The target was a bacterial TfoX N-terminal domain-containing protein.

Target sequence: MAYSENIAQRIRSSLEHLANVEEKKMFGSLAFMVNGKMCLTAGPKRMMCRIDPKLHEQEVRKIGCSTVVMRGRNYKGYIHVQEENLKQENDFEHWIELALDFNEQLTSKGK

Starting binder sequence: QHQQPYSDEDVQFLAERGQQLSDDQLEAELNEFEREPNSESTRQFVLAFMLRVLTVLARRGSRRARRLLRRVQRLIRAQ

In silico complex, binder last:
């Protein structure tokens, strides 16, 4: 089971300024838990981002993005972004910022 | 810090993802979990995750998942 080390290292570097990040290996992905809440995962050829569900419909229209669907259920606020669409640094940074913004909302509300 | 509670939403989301794994993949992950040292936070997270995934798969009739479920239950009781 393998996740992209390139994606994982890019996420790791983007989060190194934070104090409470844990990495959890999860069955072909690496989950980045920020303040005890899942924030991003690195998969084999894609990144998954947890963002504010209110932004889901506008953000998922971006190229290389799709809603996480598992067993027929759509997960609003959970978006897969293909690795090939993250090559531009400002595209990658966009997703990191959205994920961190939502993670902070979850942490500030006490879950 | 390592005592942070897991969100039920996070565990449930990851458990839904885990249901897409084969019995071989789930067994390999459990074997690696038992072979490596783990923080208490990681241990609680992995065991909660495996319990939820394997419960669903065992109810769907997987004999391997039932064996793995009993193994996880023993690990939970040993803590």
């Amino acid at each position: 089971m393998a996740y992209s080390e390139n994606i994982a290292q890019r996420i790791r570097s983007s989060l190194e300024h934070l104090a409470n990040v844990e990495e959890k290996k999860m069955f072909g992905s690496l989950a980045f838990m920020v303040n005890g809440k899942m924030c991003l995962t690195a998969g084999p050829k894609r990144m998954m981002c947890r963002i504010d569900p209110k932004l889901h419909e506008q953000e998922v229209r971006k190229i290389g993005c799709s809603t996480v669907v598992m067993r027929g259920r759509n997960y609003k606020g959970y978006i897969h972004v293909q690795e090939e669409n993250l090559k531009q640094e400002n595209d990658f940074e966009h997703w990191i910022e959205l994920a961190l913004d939502f993670n902070e909302q979850l942490t500030s509300k006490g879950k | 810090q390592h005592q942070q509670p897991y969100s039920d939403e996070d565990v449930q989301f990851l458990a839904e993802r885990g249901q897409q794994l084969s019995d071989d993949q789930l067994e390999a992950e459990l074997n690696e979990f038992e072979r490596e040292p783990n923080s208490e936070s990681t241990r609680q997270f992995v065991l909660a995750f495996m319990l939820r995934v394997l419960t669903v798969l065992a109810r769907r009739g997987s004999r391997r998942a039932r064996r793995l479920l009993r193994r996880v239950q023993r690990l939970i009781r040993a803590q």

All structures and outcomes here were computed rather than measured, so every statement about binding is a prediction.

## Trial 1: Phe13→Arg

Phe13, in the binder's first helix, sat among the target's Met38, Met48, Val68, Met70, Tyr75 and Tyr78. With arginine there, the design ranked far worse, and the starting sequence remained the template, the best design so far. The variant could not be placed reliably on the target, probably because this hydrophobic pocket suited an aromatic ring much better than a buried charge.

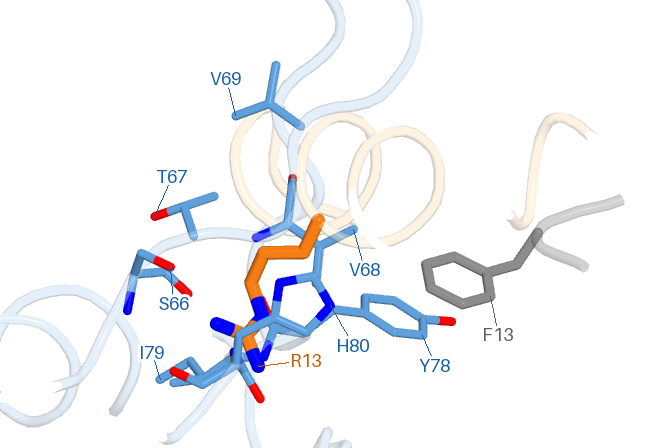
Phe13→Arg overlaid on the earlier pose, with the old side chain gray, the new one orange, and target residues including Val68, Tyr78 and His80 blue. Here and below, any dashes link polar atoms that lie close in one sampled model; the description keeps to bonds found in a majority of the models.

## Trial 2: Tyr6→Thr/Glu29→Phe

Binder Tyr6, in helix 1, lay against target Lys24, and Glu29, in helix 2, against target Phe27. The double substitution ranked better and became the template. In a shifted pose, Thr6 only grazed target Lys37 and Leu106, while Phe29 met both Met26 and Phe27. Binder Glu16 gained a salt bridge to target Arg71, and binder Arg17 reached Phe27 and hydrogen-bonded to its backbone. A ring plausibly suited that nonpolar patch better than a carboxylate, though this trial could not separate the two substitutions.

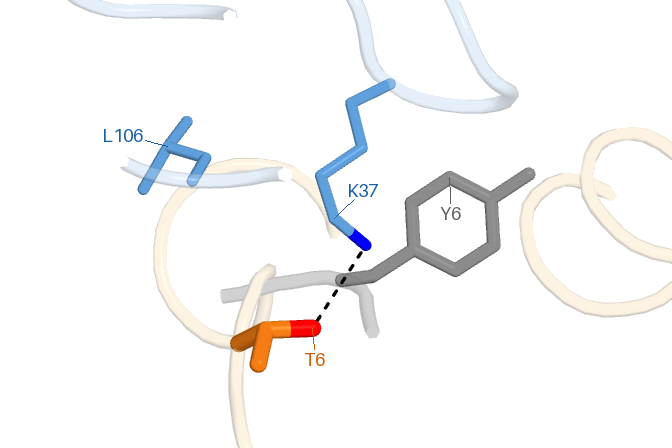
Tyr6→Thr near target Lys37 and Leu106, with the old binder overlaid on the new pose.

## Trial 3: Glu9→Trp

Glu9, in binder helix 1, formed a salt bridge with target Arg50. Tryptophan lowered the predicted affinity and was not kept. The indole rested against target Tyr75, a contact that apparently did not repay the loss of the charge pair.

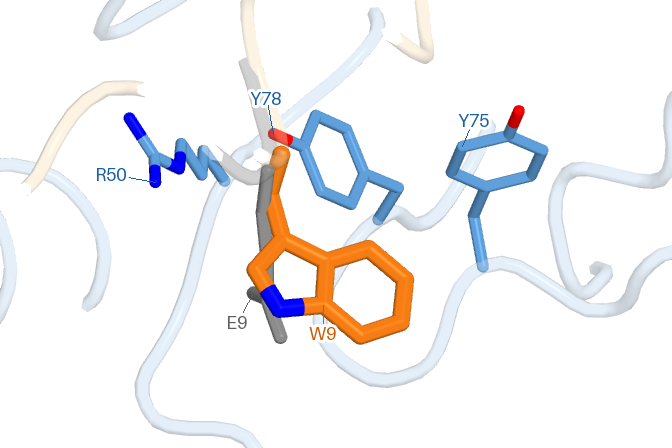
Glu9→Trp with target Arg50, Tyr75 and Tyr78.

## Trial 4: Leu14→Trp

Leu14, also in binder helix 1, touched target Met26 and Met38. The tryptophan variant ranked far better and took over as the template. Trp14 held both contacts and extended to target Phe27 and Thr41, although binder Arg17 lost its hydrogen bonds to target Ser29 and the Phe27 backbone. The longer reach probably filled a hydrophobic surface that leucine had covered only partly.

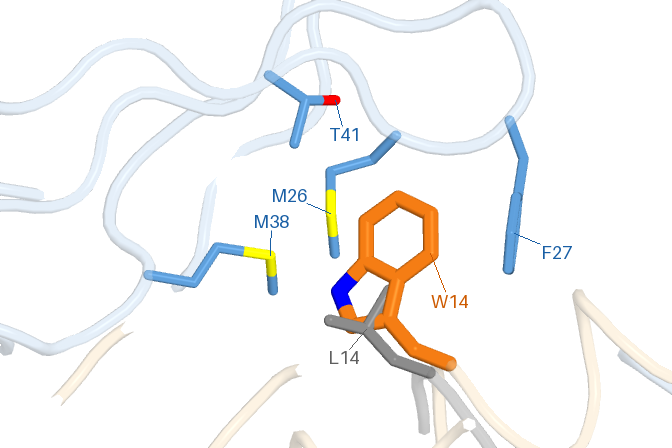
Leu14→Trp with target Met26, Phe27, Met38 and Thr41.

## Trial 5: Glu16→Asp/Phe29→Asn

Binder Glu16, in helix 1, lay against target Met70, while Phe29 covered target Met26 and Phe27. Predicted affinity was essentially unchanged, and the template stood. Asp16 touched Met70, formed a salt bridge with target Arg71 and hydrogen-bonded to target Tyr75. Asn29 lost Met26 but stayed on Phe27, bonding to its backbone. Binder Glu9 and Gln12 also picked up Tyr75, and Glu9 paired with target Arg73. Gains along helix 1 may have balanced a loss at position 29.

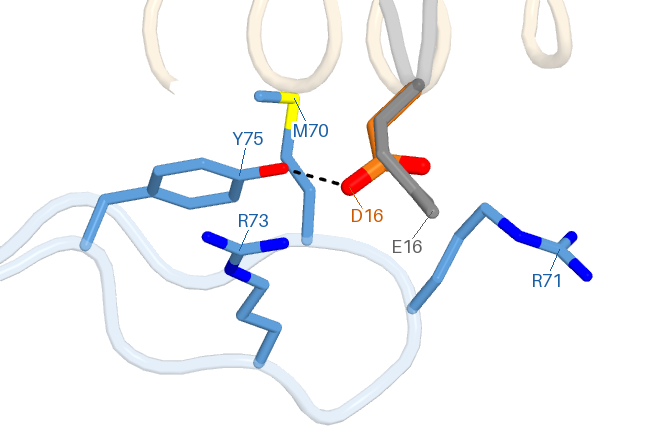
Glu16→Asp with target Met70, Arg71, Arg73 and Tyr75.

## Trial 6: Arg17→Lys/Phe29→Asn

Arg17, in binder helix 1, spanned target Phe27 and Met70, and Phe29 lay on target Met26 and Phe27. This pair ranked worse and was dropped. Lys17 kept the arginine's partners, whereas Asn29 touched only Phe27. Uncovering Met26 was the likelier cost, despite new contacts from binder Glu9 to target Tyr78 and from binder Thr42 to target Glu22.

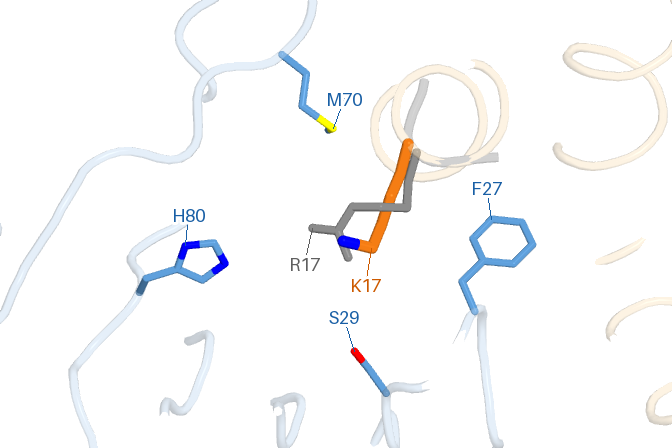
Arg17→Lys with target Phe27, Ser29, Met70 and His80.

## Trial 7: Gly18→Trp

Gly18, in binder helix 1, made only glancing contact with target Phe27. Predicted affinity was far lower with tryptophan, so glycine stayed. No dependable model of the complex emerged. There was probably no room for a bulky side chain so close to Phe27.

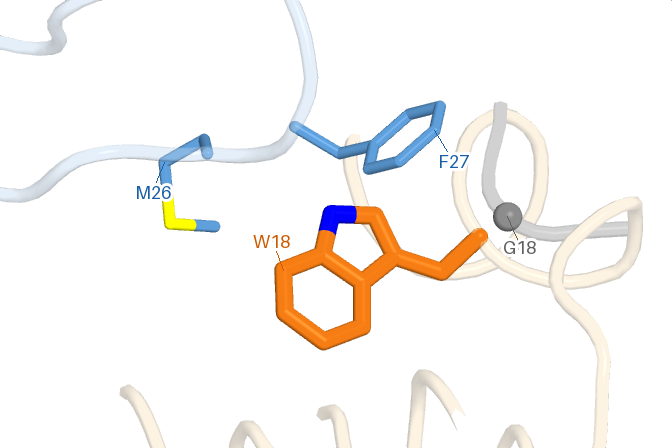
Gly18→Trp with target Met26 and Phe27.

## Trial 8: Ser39→Lys

Ser39, in the binder loop before helix 3, hydrogen-bonded to target Glu22. The lysine variant ranked about level with the template and was not adopted. Lys39 scarcely reached Glu22 and formed no salt bridge. Binder Ser41 gained a hydrogen bond to Glu22 as Thr42 lost one, suggesting that these polar contacts were readily exchanged.

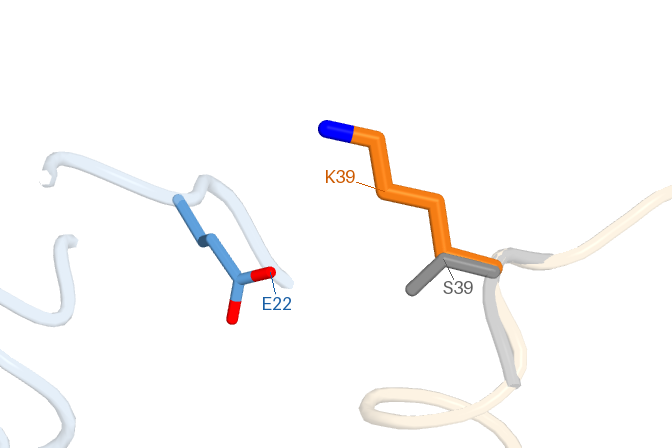
Ser39→Lys near target Glu22, with the old binder overlaid on the new pose.

## Trial 9: His2→Gln/Phe29→His

His2, in the binder's N-terminal loop, had no lasting partner on the target, while Phe29 touched target Met26 and Phe27. The ranking hardly moved, leaving the template in place. Gln2 remained free, and His29 kept both contacts and added a hydrogen bond to the Phe27 backbone. Binder Ser7 also met target Lys37. The flat imidazole seemed an adequate stand-in for the phenyl ring.

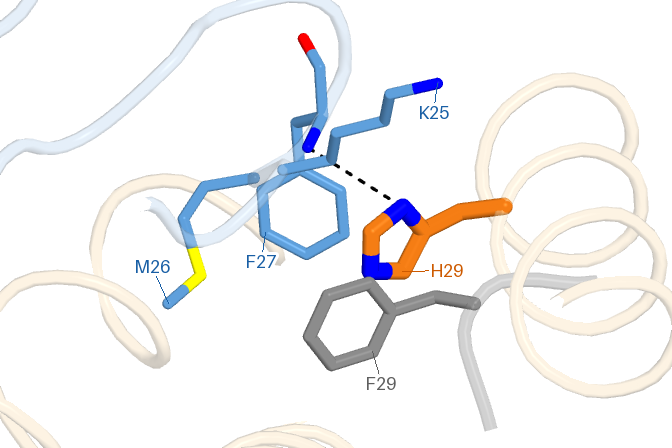
Phe29→His with target Lys25, Met26 and Phe27.

## Trial 10: Phe29→Val

The binder's Phe29 ring, lying across target Met26 and Phe27, was next replaced by valine. Predicted affinity fell, and phenylalanine was retained. Val29 reached only Phe27. Binder Met50 lost Phe27 and Thr42 no longer leaned on target Lys24, though Ser41 bonded to target Glu22. Hydrophobicity alone appeared insufficient when the side chain stopped short of Met26.

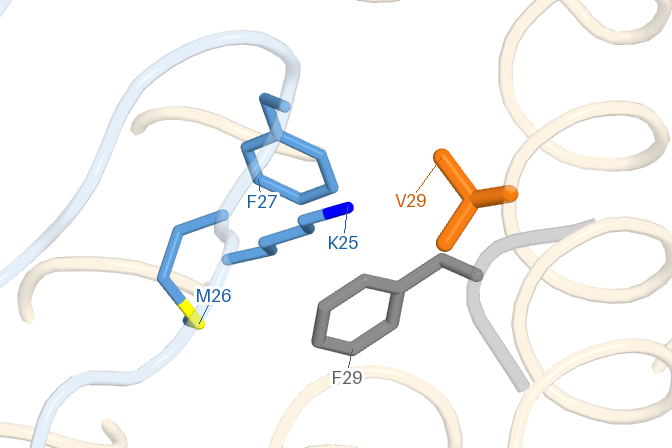
Phe29→Val with target Lys25, Met26 and Phe27.

## Trial 11: Phe29→Asn

Asparagine now replaced binder Phe29, over target Met26 and Phe27, with no accompanying change. It ranked worse and was set aside. Asn29 touched Phe27 and hydrogen-bonded to its backbone but, like valine, missed Met26. This suggested that asparagine could account for the decline in trial 6, and that Asp16 had compensated for it in trial 5.

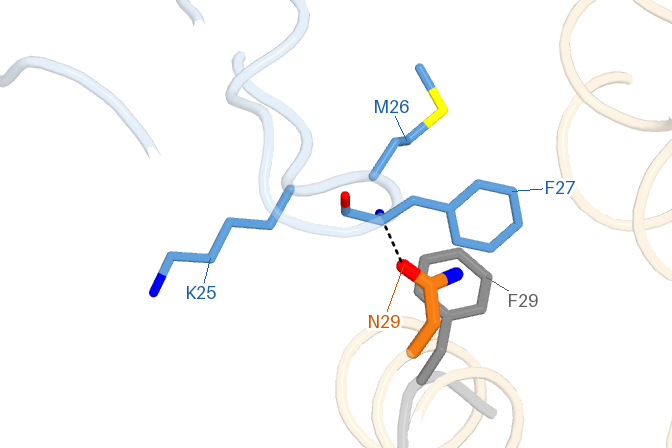
Phe29→Asn with target Lys25, Met26 and Phe27.

## Trial 12: Phe33→Trp

Phe33, in binder helix 2, made no consistent contact with the target. Tryptophan left predicted affinity about the same and was not carried forward. Trp33 likewise stayed off the target, which probably explained the indifference. A hydrogen bond to target Glu22 passed from binder Thr42 to Ser41.

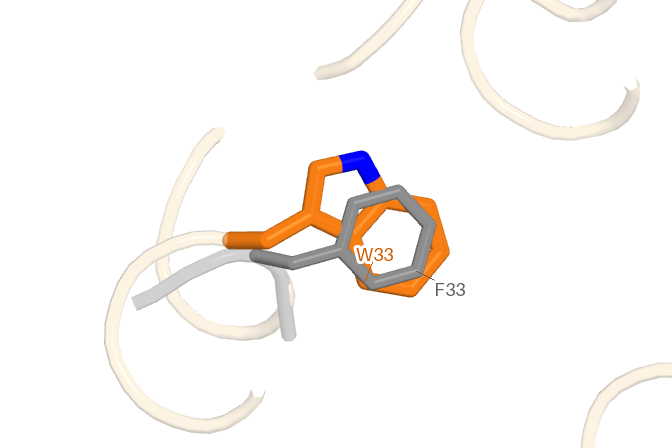
Phe33→Trp, with the old binder overlaid on the new pose and no target residue near enough to draw.

## Trial 13: Pro5→Glu/Arg17→Lys

Pro5, in the binder's N-terminal loop, had no regular target partner, and Arg17 touched target Phe27 and Met70. The variant roughly tied with the template, which was kept. Glu5 found no partner, and Lys17 preserved both contacts, although binder Thr42 stopped resting against target Lys24. Lysine's long aliphatic stem apparently served as well as arginine's, again pointing to Asn29 as the liability in trial 6.

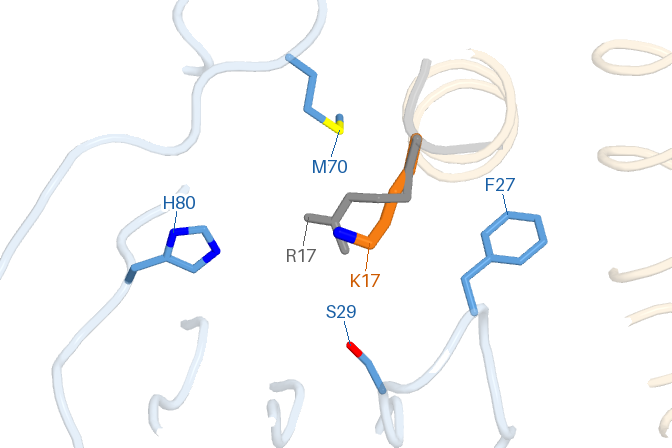
Arg17→Lys with target Phe27, Ser29, Met70 and His80.

## Trial 14: His2→Gln/Trp14→Phe

Binder His2 was unengaged, whereas Trp14 contacted target Met26, Phe27, Met38 and Thr41. No appreciable change in rank followed, and the template stayed. Gln2 was again free, and Phe14 touched only Met26 and Met38. Binder Arg17 regained its hydrogen bond to target Ser29, and Ser41 replaced Ser39 and Thr42 in bonding to target Glu22. Leucine had touched the same residues as Phe14 yet ranked far below tryptophan, so those contacts alone did not explain the result.

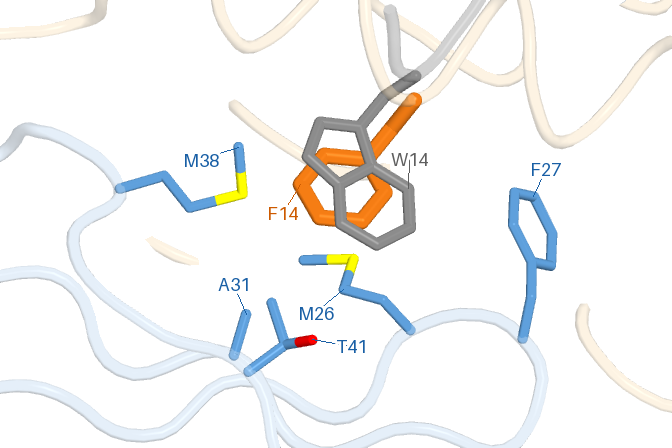
Trp14→Phe with target Met26, Phe27, Ala31, Met38 and Thr41.

## Trial 15: Trp14→Met

Methionine replaced the binder's Trp14 against target Met26, Phe27, Met38 and Thr41. Predicted affinity held about steady, and tryptophan remained in the template. Met14 kept all but Thr41, and the surrounding hydrogen bonds rearranged as in trial 14. A ring thus seemed unnecessary if a long, flexible side chain could mould itself to the surface.

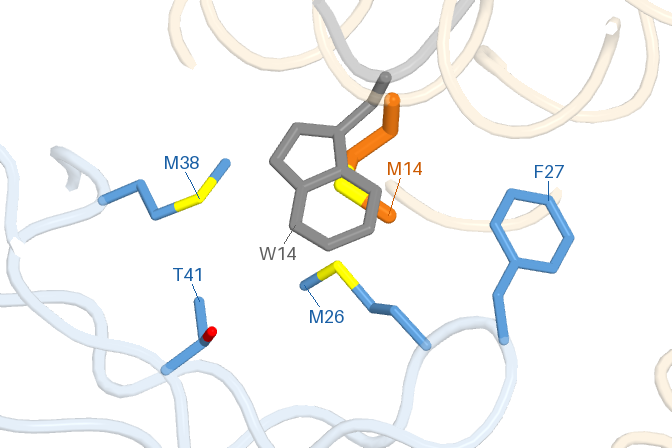
Trp14→Met with target Met26, Phe27, Met38 and Thr41.

## Trial 16: Phe49→Val

Phe49, in binder helix 3, pressed against target Met26 and Phe27. Valine ranked better, giving a new template. Val49 retained both partners. Elsewhere, binder Asp10 gained target Met33, Trp14 gained target Ser29 and Ser41 bonded to target Glu22, while binder Arg17 left Phe27. The smaller side chain may have eased crowding and let its neighbours settle against the target.

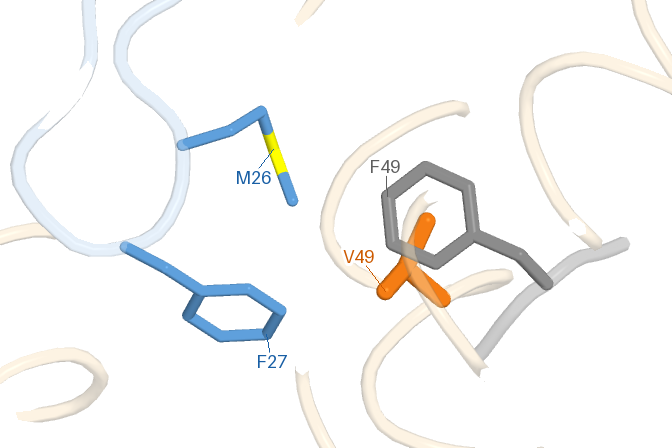
Phe49→Val with target Met26 and Phe27.

## Trial 17: Arg60→Ile

Arg60, in binder helix 3, held its positive charge near target Arg71. The isoleucine variant ranked much the same and was not retained. Ile60 made no persistent target contact, and binder Gln20 gained a hydrogen bond to the Arg71 backbone. The repulsion had probably been weak, perhaps because both arginines could move in solvent.

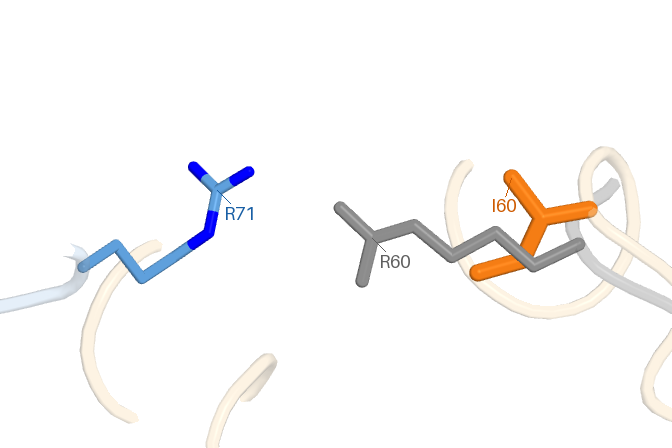
Arg60→Ile with target Arg71.

## Trial 18: Trp14→Ile

In the Val49 template, binder Trp14 lay against target Met26, Ser29, Met38 and Thr41. Isoleucine gave lower predicted affinity and was discarded. Ile14 touched only target Met26 and Phe27, leaving Met38 behind. Like leucine, this compact, branched side chain probably filled the site less well than a ring or an extended methionine.

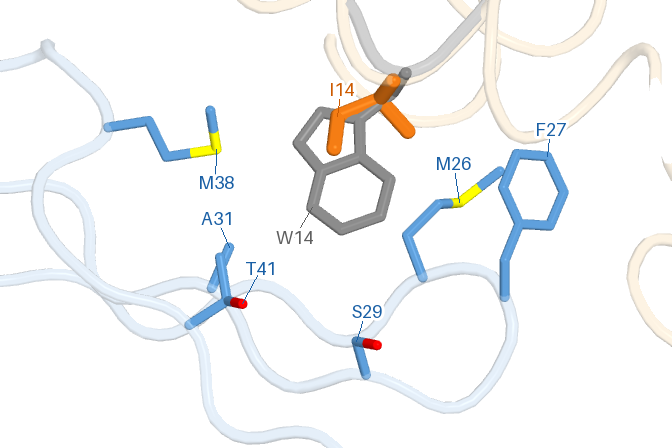
Trp14→Ile with target Met26, Phe27, Ser29, Ala31, Met38 and Thr41.

## Trial 19: Glu9→Gln

Binder Glu9, still paired with target Arg50, was exchanged for its neutral amide. Predicted affinity was comparable, and the template did not change. Gln9 hydrogen-bonded to Arg50, and binder Gln20 to the backbone of target Arg71. Taken with trial 3, this suggested that a polar link to Arg50 mattered more than the charge itself.

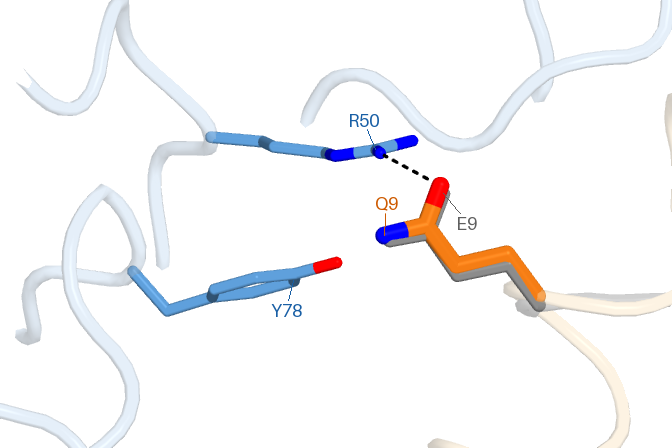
Glu9→Gln with target Arg50 and Tyr78.

## Final design

The best design overall was the template from trial 16. It carried Tyr6→Thr/Leu14→Trp/Glu29→Phe/Phe49→Val, ranked far better than the start and had a confidently predicted interface.

Final binder sequence: QHQQPTSDEDVQFWAERGQQLSDDQLEAFLNEFEREPNSESTRQFVLAVMLRVLTVLARRGSRRARRLLRRVQRLIRAQ

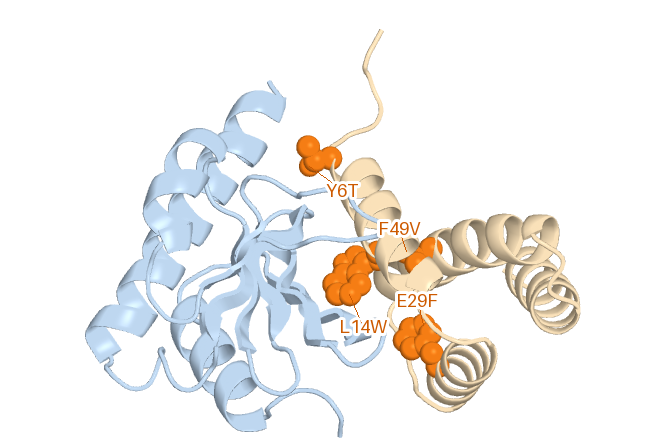
The final complex, with the target pale blue, the binder pale orange and side chains that differ from the start as orange spheres.

## What the predictions favored

The predictions favored a binder that covered the target's methionine-rich surface and surrounded its Phe27. Helix 1 supplied Phe13 to the pocket lined by target Met38, Met48, Val68, Met70, Tyr75 and Tyr78. Binder position 14 did best with an aromatic or long, flexible side chain: tryptophan, phenylalanine or methionine. Position 29 favored a ring, phenylalanine or histidine, that reached target Met26 as well as Phe27. Position 49 faced the same pair but preferred valine to phenylalanine, so the best size depended on the position.

Around this core, binder position 9 favored glutamate or glutamine as a partner for target Arg50. The final model also linked binder Asp10 to Arg50, Glu16 to target Arg71, Glu36 to target Lys25, and Ser41 and Thr42 to target Lys24, though none of these was substituted alone. The changes tried at binder positions 2, 5, 33, 39 and 60 made little difference, and position 17 tolerated lysine.

The predictions weighed most heavily against arginine in the pocket occupied by binder Phe13 and against tryptophan's bulk at Gly18. They also disfavored tryptophan at position 9, leucine or isoleucine at 14, and side chains at 29 that failed to reach target Met26.